# Reading a nanobody interface on a bacterial response regulator domain

The target is a response regulatory domain from a bacterium, the kind of signaling domain that typically receives a phosphate group from a partner histidine kinase. The binder is a nanobody, a single antibody domain that reaches its target mainly through three loops, CDR1, CDR2 and CDR3. Every structure and every outcome below comes from a structure prediction model; no assay has measured any of it.

Target sequence: MPRVLIVDDNLMNLELVSFLLEADGIEVVSVPDAHSALRDIRSFQPELILMDIQLPDIDGLTLTRQLKADPSTRHMAVVAFTAYAMKGDEARMLEAGCDGYIAKPIEIGSFTKTIRNHLAKNRSHT

Starting nanobody, the first baseline: QVQLQESGGGLVQAGGSLRLSCTVSGRLGNLDITGWFRQAAGKGREFVAAMFKVNGATYHTDSVKGRFTISKDSAKNTMYLQMNSLKPEDTAVYYCAHFGLTYSGGAYRGTKNWGQGTQVTVSS

Modelled complex:
């Protein structure tokens, strides 16, 4: 069963994304900030992290760089999850090591397929 | 433990209407979502509509917008799916679903519960 960690401080985003993914047989843990994410990454061992870039405590791109630098977590896909998708932001996300991005608000009809595609791509490299 | 019971399925002519009911029992959280999924023969389960307890917001898949309406009667612990202008492609087993988020140790964890399903058949 695929495991996805969602990092977002907006409860509506957590609720909606968890609902869609759980309905498709994806196990989800959701956390509101970067400190909670770091704690739960170790115990949950997600295959994919849906990372809000604008977190209340630590910049999500900073957290992404940390995860990609660490041999124990670098295999985890990180997909940026943001309302903030200006041209320079995409370059910053790729430079930090993000494996893709999803703009808010999500497209309900395609969201689960997009996550499944990232999961399949990541599994081909492990 | 959340338990779900669907009813109201049946056979109907294209253009007709049905109302599905889902009675929900057990412990409900404040981040609960209740909704409907459907599975046509030989296909995967697909999202139809959902209602979020937090703000009462509703969501519908594009193919049912304007035709299906999700609602609830909190006094009866019952959720409804009103299906109007039914089409043969709406033929499926319809499942009531409940998803809850439990907050513990700084994280939200999902629980999911499904009903047994109710058949909706739309003849041309």
């Amino acid at each position: 069963m695929p495991r996805v960690l969602i990092v977002d401080d907006n409860l509506m985003n957590l609720e909606l994304v968890s609902f869609l993914l759980e309905a498709d047989g994806i196990e989800v843990v959701s956390v509101p900030d970067a400190h909670s994410a770091l704690r739960d990454i170790r115990s949950f061992q997600p295959e994919l992290i849906l990372m809000d870039i604008q977190l209340p405590d630590i910049d999500g791109l900073t957290l992404t760089r940390q995860l990609k630098a660490d041999p124990s977590t670098r295999h985890m896909a990180v997909v940026a999850f943001t309302a903030y998708a200006m041209k320079g932001d995409e370059a910053r996300m790729l430079e930090a090591g993000c494996d893709g991005y999803i703009a808010k608000p999500i497209e309900i009809g395609s969201f689960t397929k997009t996550i499944r595609n990232h999961l399949a791509k990541n599994r081909s490299h492990t | 433990q959340v338990q779900l019971q669907e009813s109201g399925g049946g056979l109907v002519q294209a253009g007709g209407s049905l109302r599905l009911s889902c009675t929900v029992s057990g412990r409900l959280g404040n981040l609960d979502i209740t909704g409907w999924f459907r599975q046509a023969a030989g296909k995967g389960r697909e999202f139809v509509a959902a209602m979020f307890k937090v703000n009462g917001a509703t969501y519908h898949t594009d193919s049912v917008k304007g035709r299906f309406t999700i609602s609830k009667d909190s006094a009866k612990n019952t959720m409804y799916l009103q299906m109007n202008s039914l089409k043969p492609e709406d033929t499926a087993v319809y499942y009531c679903a409940h998803f809850g988020l439990t907050y513990s140790g700084g994280a939200y964890r999902g629980t999911k519960n499904w009903g047994q399903g109710t058949q909706v058949t739309v003849s041309s």

Residues are numbered sequentially along each chain shown. The site is centered on a target helix, from Leu11 to Ala23, that offers a greasy strip (Leu11, Met12, Leu14, Leu16, Phe19, Leu20) edged by the acids Glu15 and Glu22. Beside it lie a strand, Val28 to Val31, the pair Arg39 and Asp40, and a loop around Ile108.

In the starting model, the binder's Ile33 (CDR1), Ala50 (CDR2) and Phe99 (CDR3), with framework residues Phe37 and Phe47, surround target Phe19. Binder Phe52 (CDR2) covers Glu15 and Leu16, while Tyr108 (CDR3) lies against Leu11, Leu14 and Ser30. Binder Lys112 forms a salt bridge with target Glu22. Each design below changes one binder residue of the current baseline.

Design 1. The change is G105F, in CDR3, and it is expected to hurt binding. In the baseline, Gly105 has no side chain and gives a backbone hydrogen bond to target Arg39. Phe105 keeps that bond, but its large ring finds no target partner, and Val54 in CDR2 loses its contact with target Met12. The added bulk probably costs more than it returns. The baseline is unchanged.

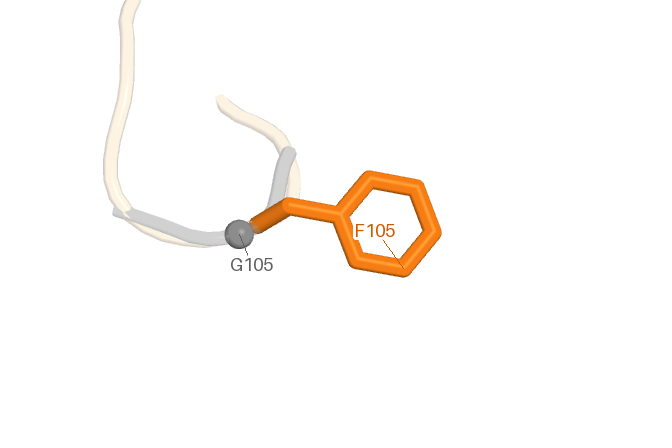
Close-up of G105F, with the old side chain in gray and the new one in orange; no target residue, which would be blue, is close enough to be drawn. Only one of the repeated predictions is pictured each time, with dashes for its possible hydrogen bonds; the text follows the consensus of the predictions, so the two can differ.

Design 2. The change is I33S, in CDR1, and it is predicted to be neutral. Ile33 rests on target Glu15 and Phe19. Ser33 still touches both and adds a hydrogen bond to Glu15, while Phe47 and Val54 pick up contacts with Leu20 and Leu11. The new polar contact may offset the loss of greasy surface. The baseline stays as it was.

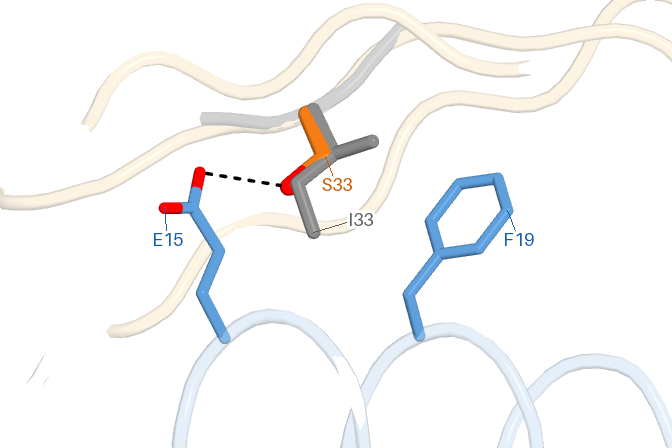
Close-up of I33S, with target residues Glu15 and Phe19.

Design 3. The change is I33F, at the same CDR1 position, and predicted affinity falls. Phe33 keeps the contacts with target Glu15 and Phe19 and adds Leu16, so the contact list alone would not suggest a loss. One possible reason is that the larger ring is harder to accommodate here than isoleucine. The baseline still has Ile33.

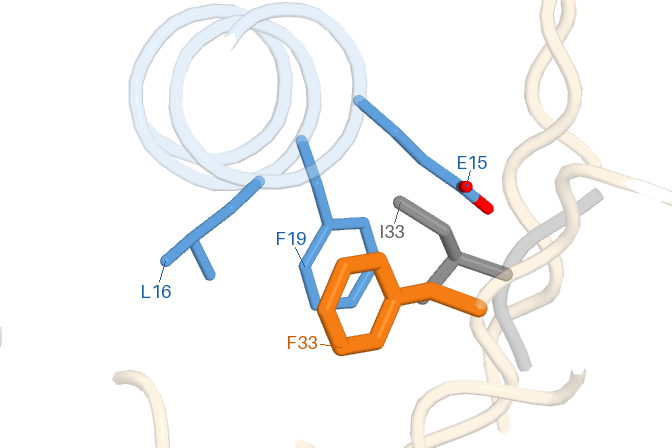
Close-up of I33F, with target residues Glu15, Leu16 and Phe19.

Design 4. The change is G105V, back in CDR3, and it is expected to be a weaker binder. As with phenylalanine, the backbone hydrogen bond to target Arg39 survives and Val54 lets go of Met12; Phe47 gains Leu20. The valine side chain itself meets nothing on the target, so even modest bulk seems unwelcome at this glycine. The baseline does not move.

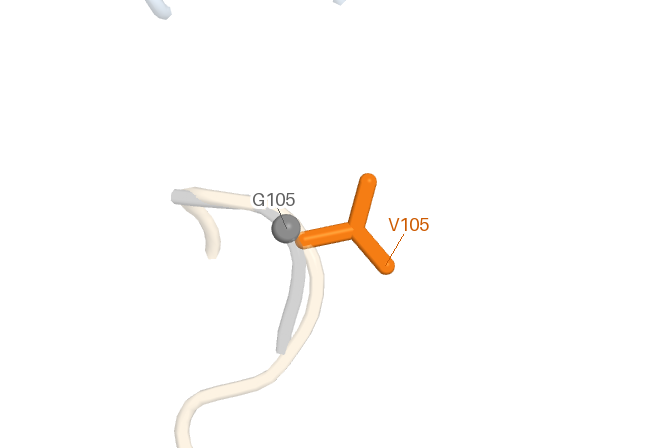
Close-up of G105V; no target residue is close enough to be drawn.

Design 5. The change is F52M, in CDR2, and it is predicted to improve binding by a large margin. Phe52 lies on target Glu15 and Leu16; Met52 keeps Glu15 and exchanges Leu16 for Met12. Nearby, Phe47 gains Leu20 and Phe99 gains Ser18, while Val54 loses Met12 and Gly105 loses its hydrogen bond to Arg39. A flexible, nonpolar methionine may suit this greasy surface better than a rigid ring. This design becomes the baseline, so position 52 is now methionine.

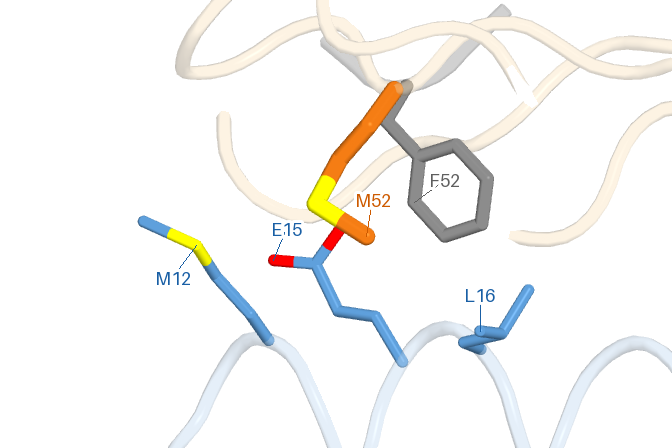
Close-up of F52M, with target residues Met12, Glu15 and Leu16.

Design 6. The change is Y108L, in CDR3, and it is predicted to be strongly deleterious. Tyr108 covers target Leu11, Leu14 and Ser30, and its backbone is hydrogen-bonded to the backbone of Ser30. Leu108 keeps the backbone bond and the contacts with Leu14 and Ser30 but gives up Leu11. Leucine is greasy yet smaller than tyrosine and not aromatic, which probably leaves this patch less well covered. The baseline retains Tyr108.

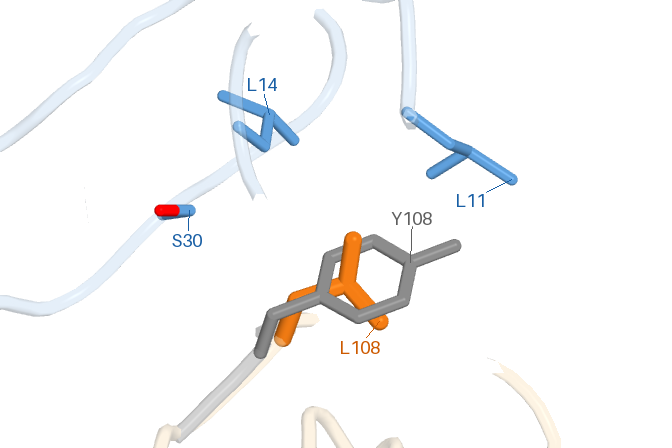
Close-up of Y108L, with target residues Leu11, Leu14 and Ser30.

Design 7. The change is Y108V, and once more predicted affinity falls sharply. Only the backbone bond to target Ser30 remains, since Val108 no longer reaches Leu11 or Leu14, and neighboring Leu101 also loses Leu14. The short side chain is probably too small to replace the tyrosine ring. The baseline carries on unaltered.

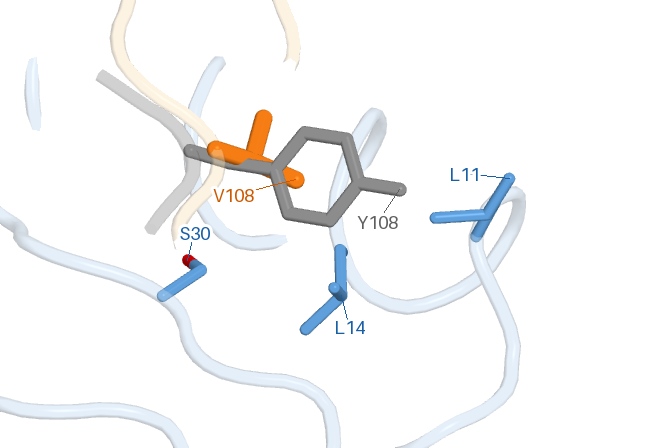
Close-up of Y108V, with target residues Leu11, Leu14 and Ser30.

Design 8. The change is G105Q, in CDR3, and it is expected to impair binding. In the current baseline Gly105 only grazes target Arg39, and Gln105 does no more. Around it, contacts shuffle: Asp32 gains a backbone hydrogen bond to Glu15 and Val54 regains Met12, but Leu31 and Met52 both lose Glu15. A longer polar side chain appears to bring no benefit in exchange for its size. The baseline keeps its glycine.

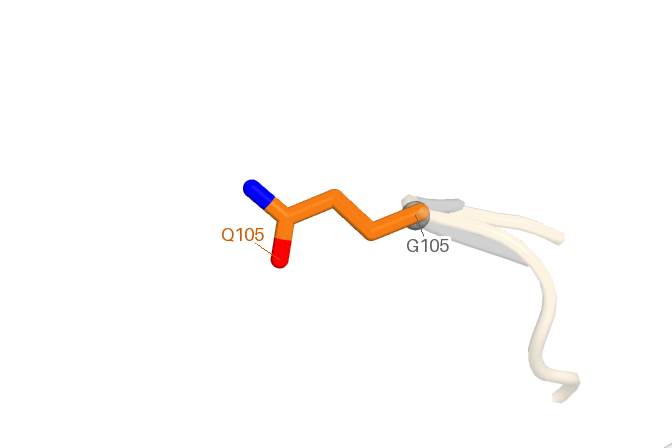
Close-up of G105Q; no target residue is close enough to be drawn.

Design 9. The change is F99L, in CDR3, and it is expected to be a stronger binder. Phe99 touches target Ser18, Phe19 and Glu22, and Leu99 touches the same three. The differences lie nearby: Ile33 gains Leu16 and Ala97 gains Phe19, while Met52 gives up Glu15. The smaller side chain may let its neighbors settle closer to the helix. This design becomes the baseline, now with Met52 and Leu99.

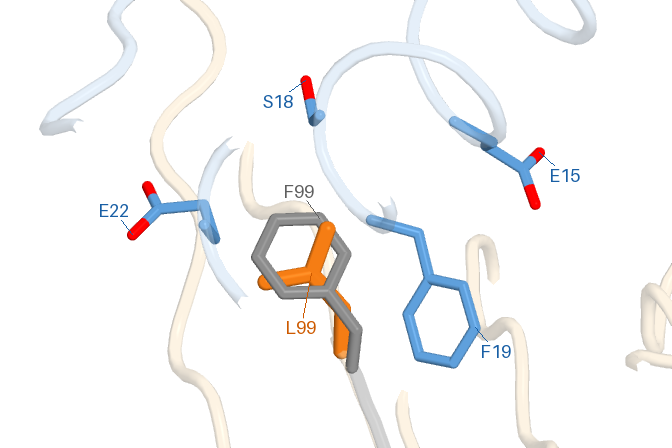
Close-up of F99L, with target residues Glu15, Ser18, Phe19 and Glu22.

Design 10. The change is T34I, in CDR1, and it makes little difference to predicted binding. Thr34 has only a marginal contact with target Phe19, and so does Ile34; Leu31 loses its contact with Glu15. A side chain this peripheral probably has little influence, greasy or polar. The baseline is kept.

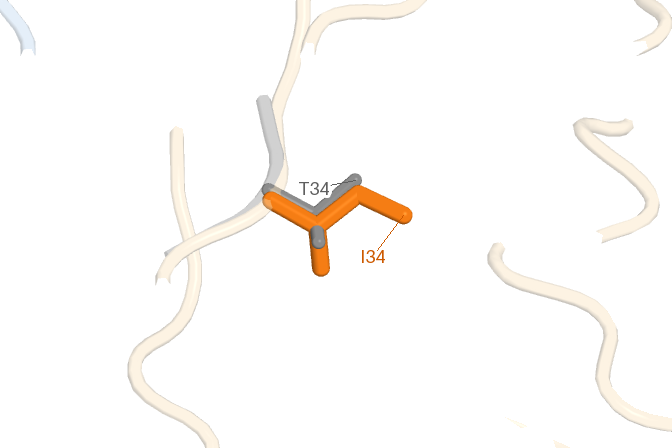
Close-up of T34I; no target residue is close enough to be drawn.

Design 11. The change is A107S, in CDR3, and it is predicted to be neutral. Ala107 lies near the target strand and the Arg39–Asp40 pair with only faint contact, whereas Ser107 forms a hydrogen bond to Asp40. A single polar contact with a charged residue may be largely paid for by the water it displaces. Alanine remains in the baseline.

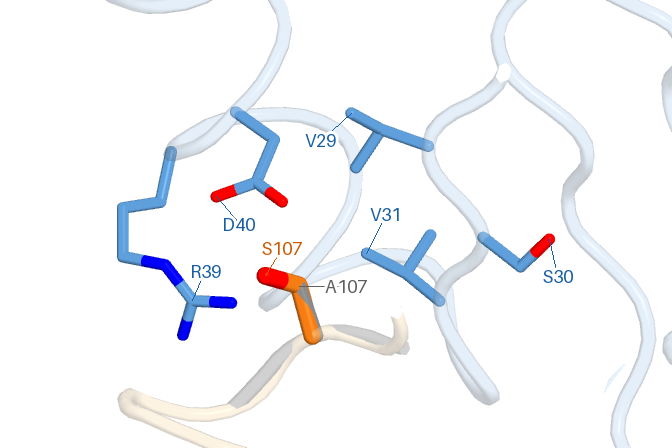
Close-up of A107S, with target residues Val29, Ser30, Val31, Arg39 and Asp40.

Design 12. The change is Y59F, in CDR2, and predicted affinity stays about level. Tyr59 sits against target Leu16 and Ile108, and Phe59 does the same. The two side chains differ only by a hydroxyl group, so the shared ring likely does most of the work. The baseline holds on to Tyr59.

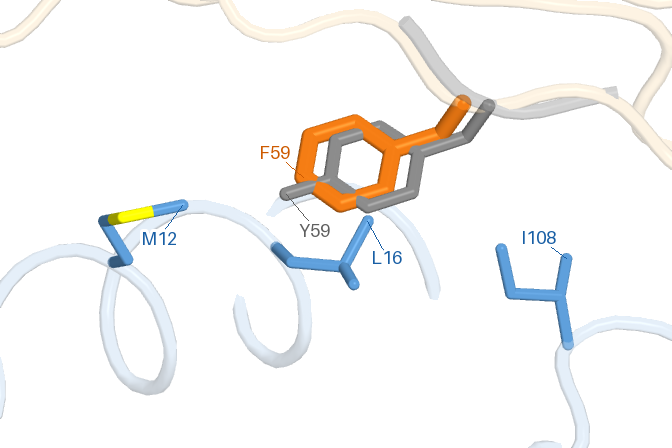
Close-up of Y59F, with target residues Met12, Leu16 and Ile108.

Design 13. The change is M52I, in CDR2, and it is expected neither to help nor to hurt. Met52 covers target Met12 and Leu16; Ile52 keeps Met12 and takes Glu15 in place of Leu16, and Ile33 also gains Glu15. Both side chains are nonpolar and not aromatic, which may be what this position needs. The baseline keeps methionine.

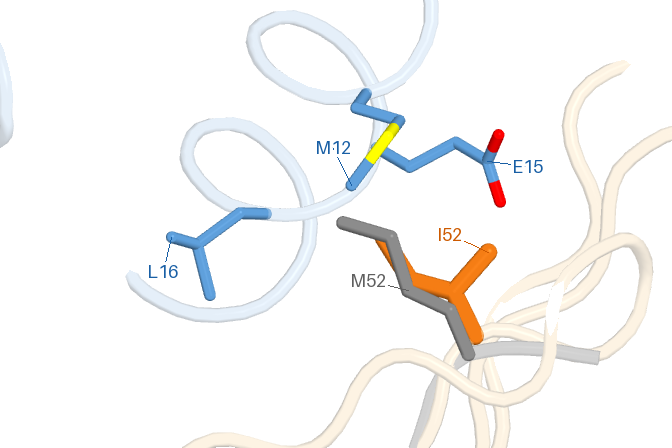
Close-up of M52I, with target residues Met12, Glu15 and Leu16.

Design 14. The change is I33F, now made in the newer baseline, and it is predicted to impair binding severely. Ile33 here contacts target Leu16 and Phe19; Phe33 holds both and adds Glu15, and Met52 gains Glu15 as well. Against that, Leu101 in CDR3 loses Leu14. The bulkier ring may disturb its surroundings more than its extra contact repays. Ile33 stays in the baseline.

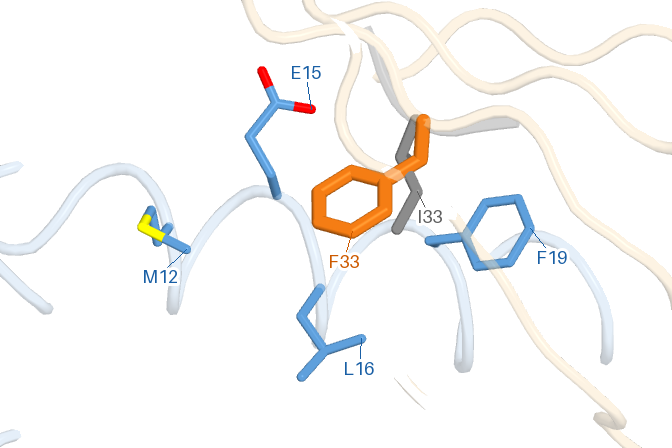
Close-up of I33F in the newer baseline, with target residues Met12, Glu15, Leu16 and Phe19.

Design 15. The change is A50F, in CDR2, and it is expected to be a much weaker binder. Small Ala50 touches target Phe19, and Phe50 adds Leu16. Yet Leu101 loses both Leu14 and Glu15, and Ile33 trades Leu16 for Glu15, despite new contacts from Lys53 and Val54. A large ring in the middle of the interface probably pushes its neighbors out of place. The baseline keeps Ala50.

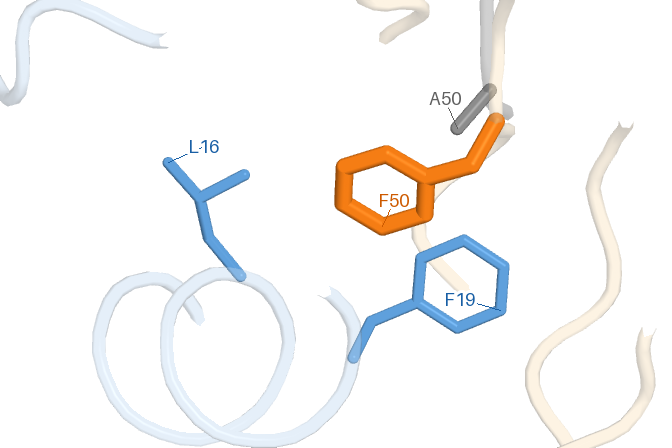
Close-up of A50F, with target residues Leu16 and Phe19.

Design 16. The change is A57E, in CDR2, and no real shift in predicted affinity follows. Ala57 has no steady contact with the target; Glu57 lies against Met12, and Met52 gains Glu15. Met12 offers no charge to pair with the new acid, which may be why the added contact counts for little. The baseline remains the same.

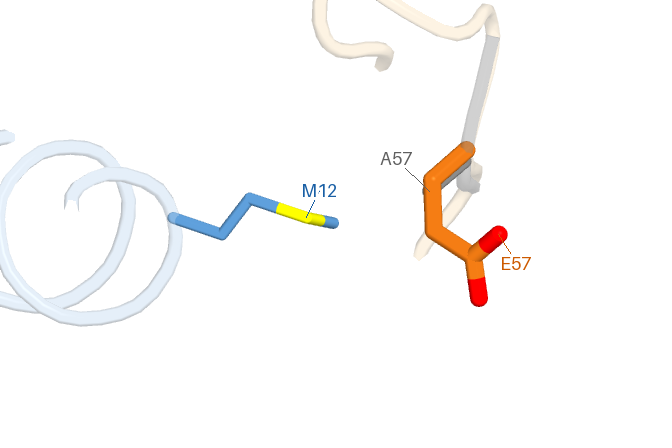
Close-up of A57E, with target residue Met12.

Design 17. The change is Y108E, in CDR3, and it is predicted to be highly deleterious. The backbone bond to target Ser30 persists, but Glu108 loses the side-chain contacts with Leu11, Leu14 and Ser30, and Leu101 loses Leu14 too. A charged side chain is a poor match for a leucine-rich patch. Tyr108 stays in the baseline.

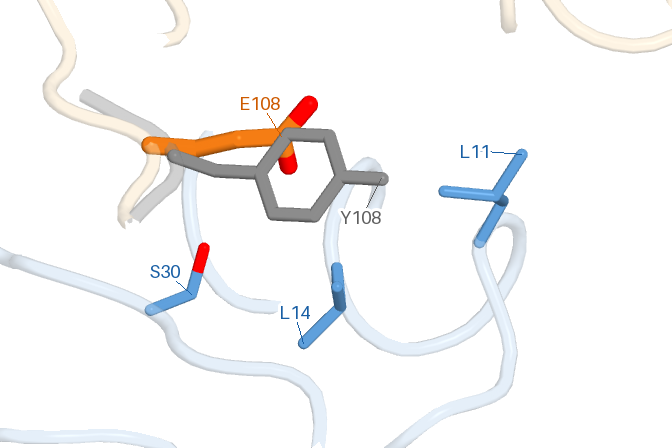
Close-up of Y108E, with target residues Leu11, Leu14 and Ser30.

Design 18. The change is I33W, in CDR1, and it is expected to hurt binding badly. Trp33 keeps target Leu16 and Phe19, adds Glu15, and makes a side-chain hydrogen bond to the backbone of Glu15. Meanwhile Met52 loses Leu16, Leu101 loses Leu14 and Tyr108 loses its side-chain contact with Ser30. The largest side chain of all is probably too big for this spot. The baseline does not change.

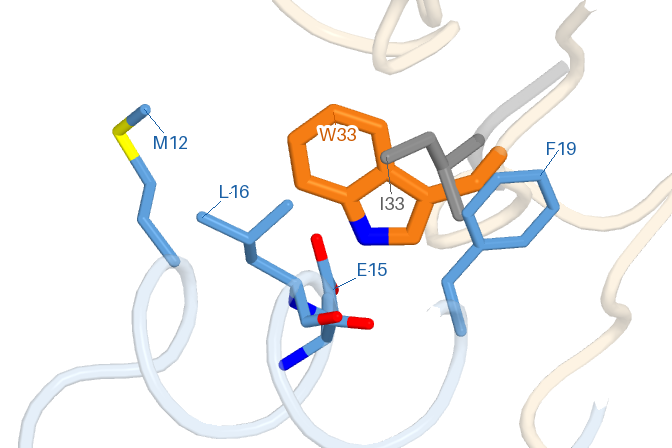
Close-up of I33W, with target residues Met12, Glu15, Leu16 and Phe19.

The best design overall is therefore the one from design 9, which differs from the start by F52M and F99L and is predicted to bind far better than it.

Best nanobody: QVQLQESGGGLVQAGGSLRLSCTVSGRLGNLDITGWFRQAAGKGREFVAAMMKVNGATYHTDSVKGRFTISKDSAKNTMYLQMNSLKPEDTAVYYCAHLGLTYSGGAYRGTKNWGQGTQVTVSS

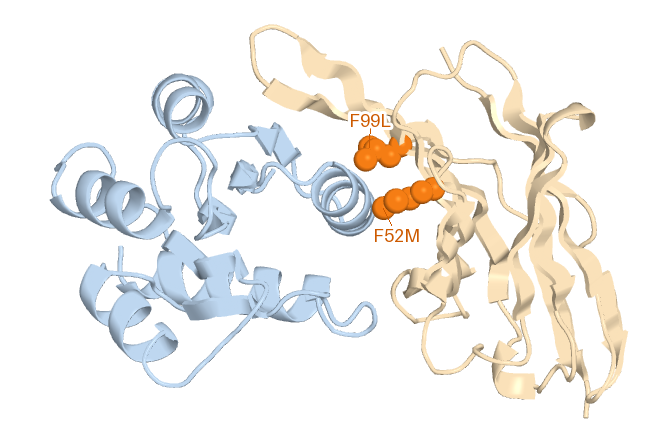
The whole final complex, with the target in pale blue, the binder in pale orange, and the side chains that differ from the start shown as orange spheres.

What this target wants, according to the predictions, is a greasy surface of well-judged size along its helix. Tyr108 is the clearest anchor: leucine, valine and glutamate are all far worse there, even with the backbone bond to Ser30 intact, so a large aromatic side chain is favored over Leu11 and Leu14. Position 52 favors a nonpolar, non-aromatic side chain, with methionine and isoleucine about equal. At position 99, leucine is preferred to phenylalanine.

Size limits matter just as much. Position 33 accepts isoleucine, and serine in the one background where it appears, but not phenylalanine or tryptophan. Position 50 favors small alanine over phenylalanine, and position 105 favors glycine over every replacement made. Extra contacts do not rescue an oversized side chain at 33 or 50.

Around the edge, changes at 34, 57, 59 and 107 are nearly neutral, so these positions look tolerant of the substitutions seen here. The final model also pairs binder Lys112 with target Glu22 and binder Arg109 with target Asp40. These opposite charges make chemical sense, but neither position was varied, so their importance remains open. Binder Asp62 lies near target Glu107, a like-charged pairing that is best not reinforced. The predictions favor filling the helix's greasy strip snugly, keeping charge away from its leucines, and leaving small residues small where space is tight.